# Side-chain substitutions in a minibinder against a Catenulispora TetR-like protein

A tyrosine, the site's only aromatic residue, sits among arginines on a helix of this target, a TetR-like C-terminal domain-containing protein from Catenulispora. The binder is a 91-residue minibinder. Every structure and every verdict on binding here comes from computation, with no experiment behind it.

Target sequence: TIPDPFTALVAELTDFQRGVSRPGRLSLVGTMLQENTDPQVQQRYQARVIHPRRHRITAILQAAQALGQIDHDADLTLAVPMCTGTWYGRALAGDPIPTDWPTRTATLVWRALGGEAREAQS

Starting binder: DDDDDEQIRRIIEELLEAAERLMRRIRNGGEIDDDEARKLVREMKRLLLELVEDDDDKREYVMRVLRKARNPREYILAILLLLIDLLDIDD

Here is the predicted structure of the unmutated complex.
């Protein structure tokens, strides 16, 4: 087991960056985003590539919820794509991906998921 | 090495482009030219087998899957699904 979900998320995002940076992978992602791509191809890509990482990240965030490190009613449906989405956003814009992107992204996600437990006071 | 990575990238991009060209001709409502379709199918097969040229088990798997395709649409689908499977194997 991994008793430190934050560190596990950083490791998962580091692995994501290595995988998506392999030759031809971003071109394949582009093909999957085309509206006229055969749904069977999109579904296979989702099953083999997307969903396994989504499931691992979900498990990491659920562990963080169980340990009280993020809100236990946090909406993980959007939090998971937030974890990888900033990589794609910078790549699409032609911006450099920071060396510490995994840690900085994990940090932002933690704050977003804990910030929803805000007190009604100002 | 950087040369191997560039070759792999080129193969994948050429394969995706060939698949798109064949699919676009099918979608545009006309029968495809049999000679052109055969050329594209042959090129996609060559590219896919080049990606796995040093792995006899993967080559056998590719051939087994492609042998089941009975028309160009099934062939395109098989090629793209195999590419996805091979990327998974690379990791």
């Amino acid at each position: 087991t991994i008793p430190d979900p934050f560190t596990a998320l950083v490791a998962e995002l580091t692995d994501f960056q290595r995988g998506v940076s392999r030759p031809g992978r971003l071109s394949l992602v582009g093909t999957m985003l085309q509206e006229n791509t055969d749904p069977q191809v999109q579904q296979r890509y989702q099953a083999r590539v997307i969903h396994p990482r989504r499931h691992r990240i979900t498990a990491i965030l659920q562990a963080a919820q169980a340990l009280g490190q993020i809100d236990h009613d946090a909406d993980l449906t959007l939090a998971v794509p937030m974890c990888t989405g900033t990589w794609y956003g910078r790549a699409l814009a032609g911006d450099p991906i920071p060396t510490d992107w995994p840690t900085r992204t994990a940090t932002l996600v933690w704050r977003a998921l804990g910030g929803e437990a805000r007190e009604a006071q100002s | 090495d950087d040369d191997d990575d560039e070759q792999i990238r080129r193969i994948i991009e050429e394969l995706l482009e060939a698949a798109e060209r064949l699919m676009r001709r099918i979608r545009n409502g006309g029968e495809i030219d049999d000679d052109e379709a055969r050329k594209l199918v042959r090129e996609m097969k060559r590219l896919l087998l080049e990606l796995v040229e040093d792995d006899d088990d993967k080559r056998e798997y590719v051939m087994r899957v492609l042998r089941k395709a009975r028309n160009p649409r099934e062939y395109i689908l098989a090629i793209l699904l195999l590419l996805i499977d091979l990327l998974d194997i690379d990791d």

Binder helix 1 runs past the target's Pro23, Gly24, Ser27 and Leu28, while helix 4 faces Val41, Arg44, Tyr45 and Arg48. Each candidate is compared with its parent, the best design so far.

## 1. L77E

With L77E, the modelled interface holds level, so the parent stays. Leu77, in binder helix 4, rests against the target's Gln40. Glutamate instead touches Val41 and forms a salt bridge with Arg44, but it also approaches the negatively charged Asp38. Attraction and repulsion may cancel.

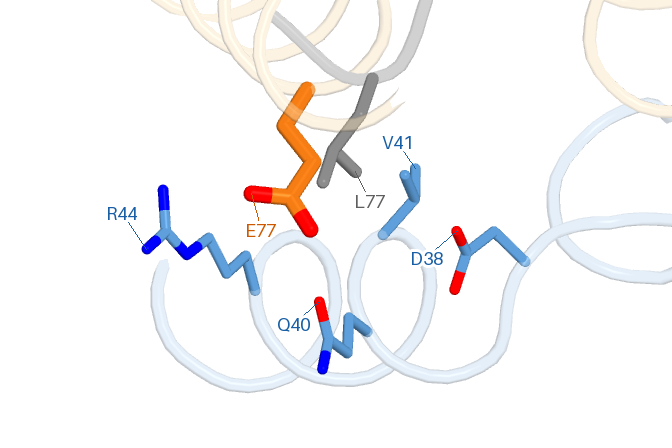
L77E near target Asp38, Gln40, Val41 and Arg44, with the old side chain gray, the new one orange and target residues blue. Dashes in these pictures mark polar contacts in a single prediction; a bond that most other predictions lack is treated as absent in the text.

## 2. D5E and R9P

The modelled interface deteriorates with D5E and R9P, and both are dropped. Asp5 and Arg9 in helix 1 lie against the target's Pro23. Pro9 keeps that contact, while Glu5 loses it. Proline may also disturb the helix, but the two effects cannot be separated.

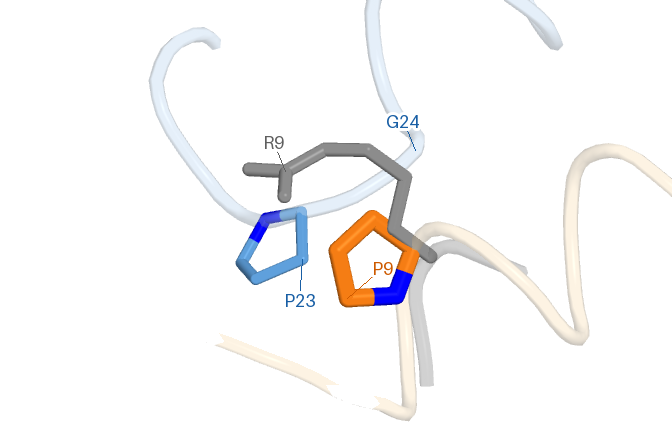
R9P beside target Pro23 and Gly24.

## 3. L16M

L16M makes the modelled interface deteriorate and is discarded. Leu16 in helix 1 packs against the target's Ser27 and Leu28. Methionine keeps Leu28 but trades Ser27 for Thr31. Its flexible, unbranched chain probably fits this patch less snugly.

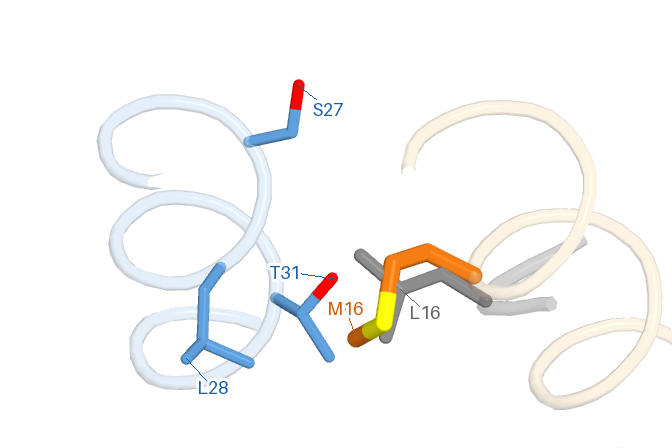
L16M with target Ser27, Leu28 and Thr31.

## 4. E31P

Under E31P, the modelled interface improves, giving a new parent. Neither glutamate nor proline at this binder loop position makes a lasting target contact, so direct contacts do not explain the gain. Proline may stiffen the loop and influence how the helices sit.

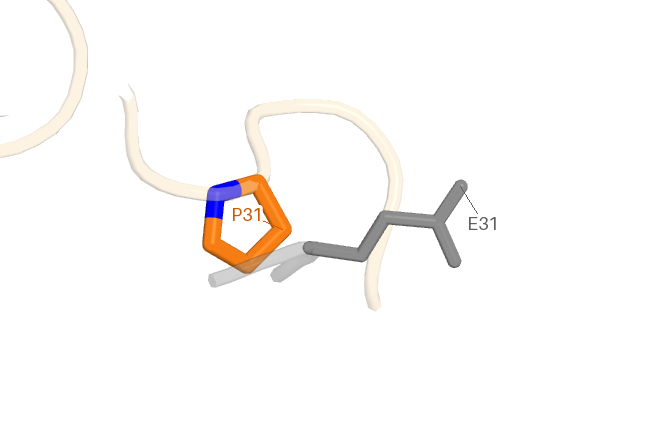
E31P, with no target residue close enough to be drawn.

## 5. I84F and L87E

Pairing I84F with L87E in helix 4, the modelled interface deteriorates, so neither is kept. In this parent, Ile84 contacts the target's Leu28, Val41 and Tyr45, and the bulkier phenylalanine loses Val41. Leu87 makes a backbone hydrogen bond to the target's Arg25. Glu87 makes one to Arg22 instead and leans on Arg25 without a salt bridge. Either substitution could be responsible.

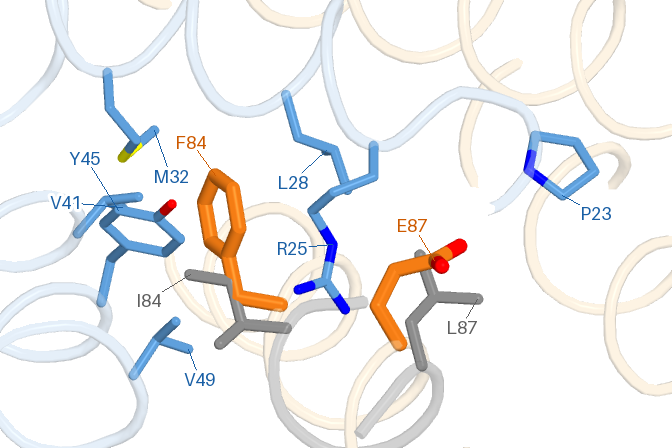
I84F and L87E among target Arg25, Leu28, Val41 and Tyr45.

## 6. L16V and L77A

L16V and L77A together make the modelled interface deteriorate sharply, and the parent stands. Val16 only grazes the target's Ser27, Leu28 and Thr31, which leucine covers. Ala77 likewise gives up the packing on Asp38 and Gln40. The hydrogen bond from binder Glu13 to target Ser27 also disappears. Shortening side chains on both helices at once probably leaves gaps.

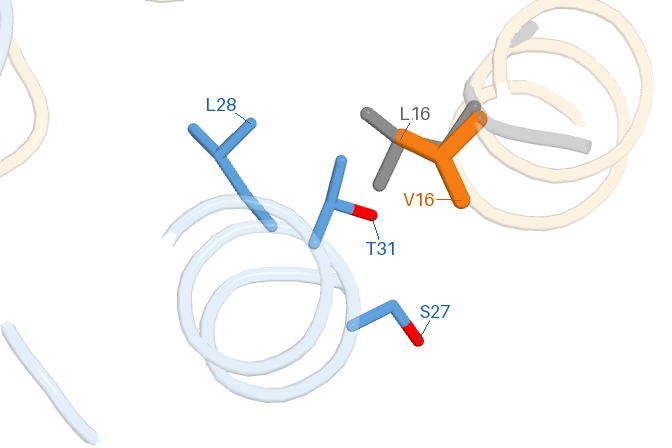
L16V facing target Ser27, Leu28 and Thr31.

## 7. D91H

D91H leaves the modelled interface essentially unchanged and is not adopted. Asp91, the binder's last residue, has no stable target contact in this parent. Histidine merely brushes the target's Asp15, Val49, Arg53 and Arg56, apparently too lightly to matter.

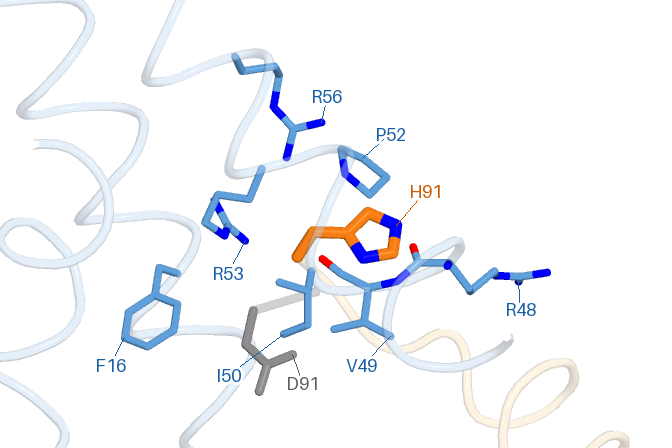
D91H near target Val49, Arg53 and Arg56.

## 8. L77V

The modelled interface improves with L77V, which is carried forward. Valine keeps leucine's contact with the target's Asp38 and releases Gln40, which binder Leu81 now touches. The salt bridge from binder Arg73 to Asp38 is lost. A compact, branched side chain may let helix 4 settle better while still reaching the target.

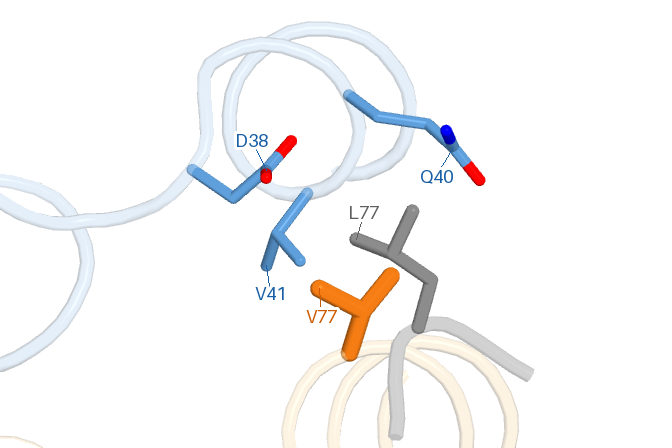
L77V beside target Asp38, Gln40 and Val41.

## 9. D88E and D90M

When D88E and D90M go in at the end of helix 4, the modelled interface improves, and both join the parent. Asp88 forms a salt bridge with the target's Arg48, whereas Glu88 only skims Arg48 and Val49. Asp90 hardly reaches the target's Arg22, but Met90 hydrogen-bonds to it through the backbone. The helix end may be better seated, though neither substitution can be credited alone.

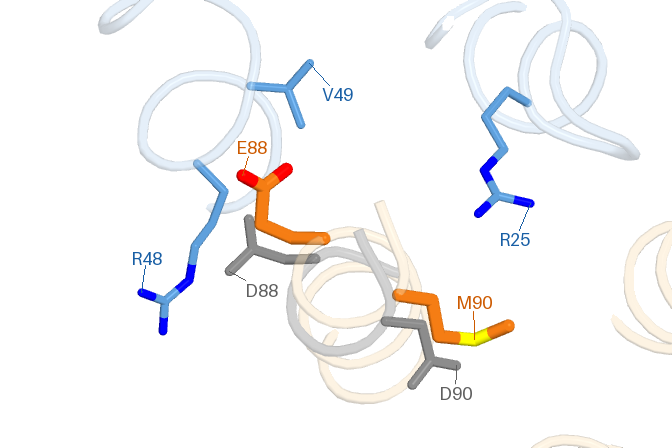
D88E and D90M with target Arg25, Arg48 and Val49.

## 10. R27Q

After R27Q, the modelled interface is much the same, and the parent remains. Arg27 in helix 1 lies against the target's Asn36. Glutamine keeps that contact and adds a hydrogen bond, which may be worth little if it only replaces one to water.

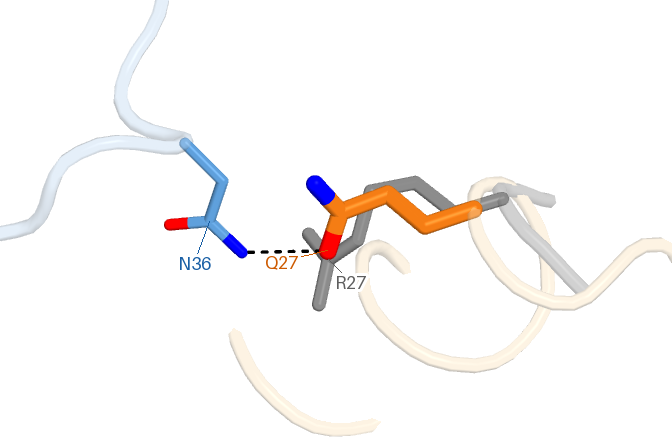
R27Q next to target Asn36.

## 11. I12T

With I12T, the modelled interface deteriorates, so isoleucine stays. Both residues pack from helix 1 onto the target's Gly24. Glycine has no side chain, and the larger, nonpolar isoleucine probably covers its exposed backbone better. New contacts from binder Ile84 to Leu28 and from Leu87 to Arg25 do not compensate.

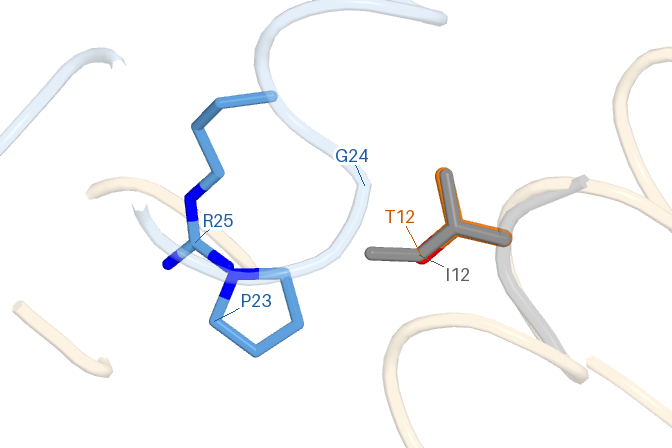
I12T against target Pro23, Gly24 and Arg25.

## 12. R27L and L81I

R27L with L81I produces no real change in the modelled interface, and neither is retained. Leu27 touches the target's Asn36 as arginine does. In helix 4, Ile81 keeps Val41 and Arg44 but loses Gln40, while binder Val77 picks up Gln40 and Val41. The packing seems to be simply redistributed.

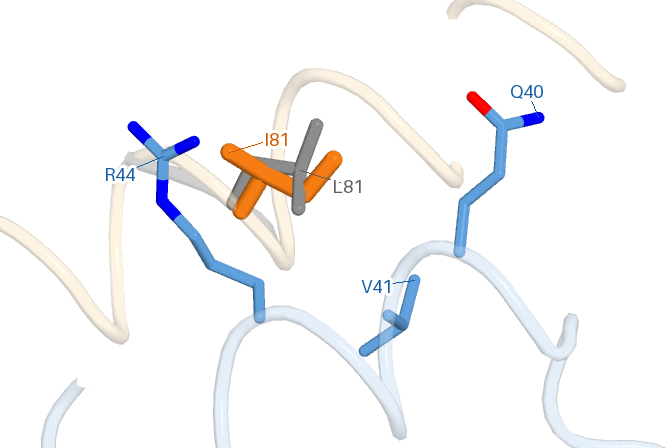
L81I with target Gln40, Val41 and Arg44.

## 13. V77P

The modelled interface deteriorates badly with V77P, which is set aside. Valine packs against the target's Asp38, but proline makes only glancing contact with Asp38, Gln40 and Val41. Binder Leu81 also loses Gln40, and Ile84 loses Arg48. Proline cannot donate a backbone hydrogen bond, so distortion of helix 4 would explain these more distant losses.

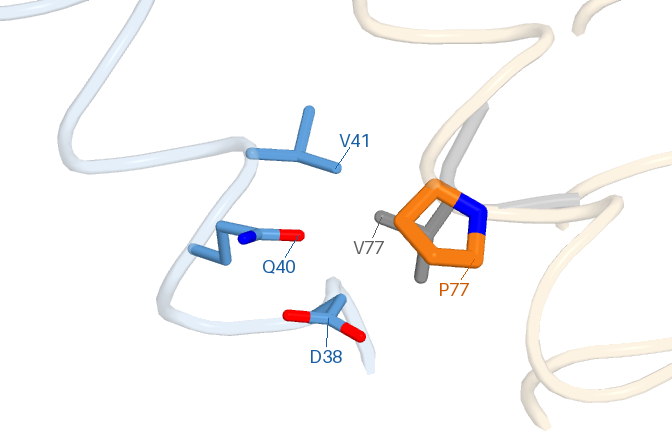
V77P near target Asp38, Gln40 and Val41.

## 14. L83E

L83E causes the modelled interface to deteriorate steeply and is dropped. Leu83 in helix 4 only just reaches the target's Leu28, and glutamate makes no consistent contact. So small a loss hardly explains the result. Leucine may support the binder's own core, where a charge would be costly.

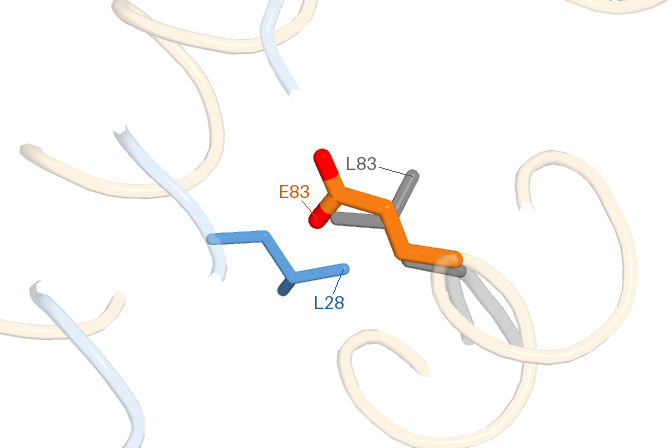
L83E and target Leu28.

## 15. I12V and L87F

With I12V and L87F combined, the modelled interface deteriorates, leaving the parent in place. Val12 still touches the target's Gly24. Phe87 spreads beyond leucine's contact with Arg25 onto Gly24 and Leu28. Meanwhile, binder Glu13 loses its hydrogen bond to Ser27, and Leu16 loses Thr31. The larger ring, the smaller valine or both may shift helix 1.

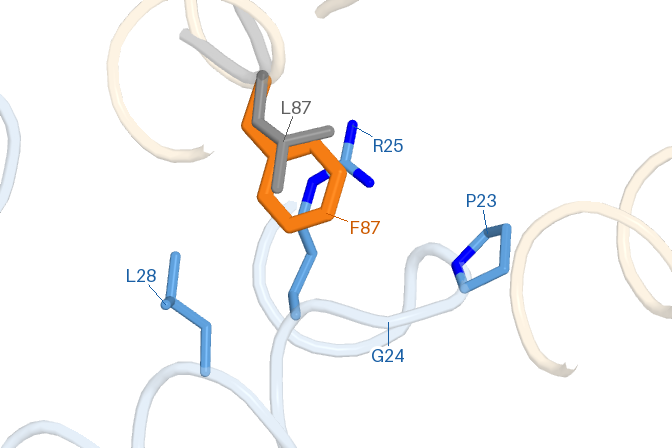
L87F among target Pro23, Gly24, Arg25 and Leu28.

## 16. E20L

Under E20L, the modelled interface deteriorates heavily, so glutamate is kept. Glu20 in helix 1 scarcely meets the target's Gln34. Leucine packs against Thr31 and Gln34, and binder Arg27 gains a salt bridge with target Glu35. These added contacts do not account for the decline, though leucine may be poorly suited to such polar surroundings.

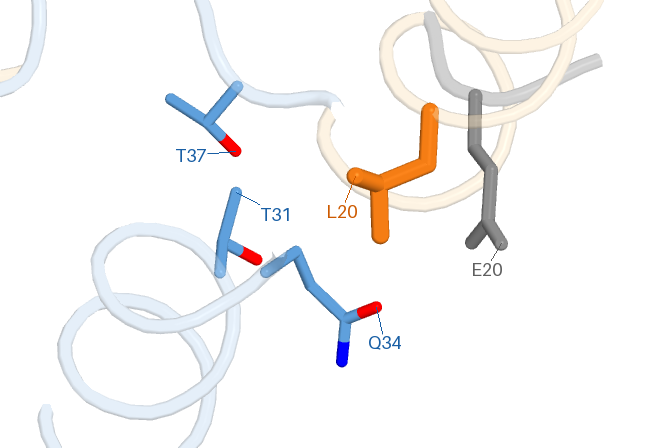
E20L beside target Thr31, Gln34 and Thr37.

## What this target wants from a binder

The best design is candidate 9, carrying E31P, L77V, D88E and D90M. Its modelled interface is greatly improved over the start and is predicted with confidence.

Final binder: DDDDDEQIRRIIEELLEAAERLMRRIRNGGPIDDDEARKLVREMKRLLLELVEDDDDKREYVMRVLRKARNPREYIVAILLLLIDLLEIMD

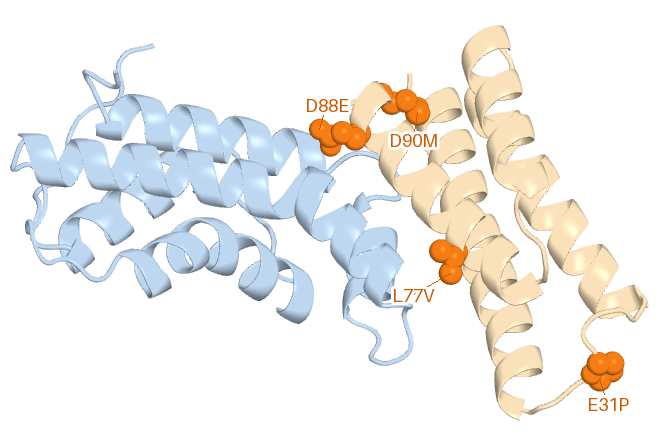
The whole final complex, with the target pale blue, the binder pale orange and side chains that differ from the start as orange spheres.

On binder helix 1, the predictions favor isoleucine at 12 over the target's Gly24 and leucine at 16 against Ser27, Leu28 and Thr31. Glu13 hydrogen-bonds to Ser27, and residues 5, 8 and 9 cover Pro23. Position 27 tolerates different side chains.

On helix 4, they favor compact valine at 77 beside the target's Asp38, then aliphatic Leu80, Leu81 and Ile84 around Val41, with Ile84 also reaching Tyr45. Target arginines meet the rest: Arg44 and Arg48 pair with Asp85, Arg25 with Leu87 and Asp91, and Arg22 with Asp91 and the Met90 backbone. Glu88 and Met90 are favored as a pair, and so is loop Pro31 on its own, despite making no steady contact.

The predictions argue against proline at 77, glutamate at 83, leucine at 20, methionine at 16 and threonine at 12. Phenylalanine at 84 or 87, proline at 9, valine at 12 or 16 and alanine at 77 are suspect, but appear only in paired substitutions. An extra contact alone is a poor guide to predicted binding here.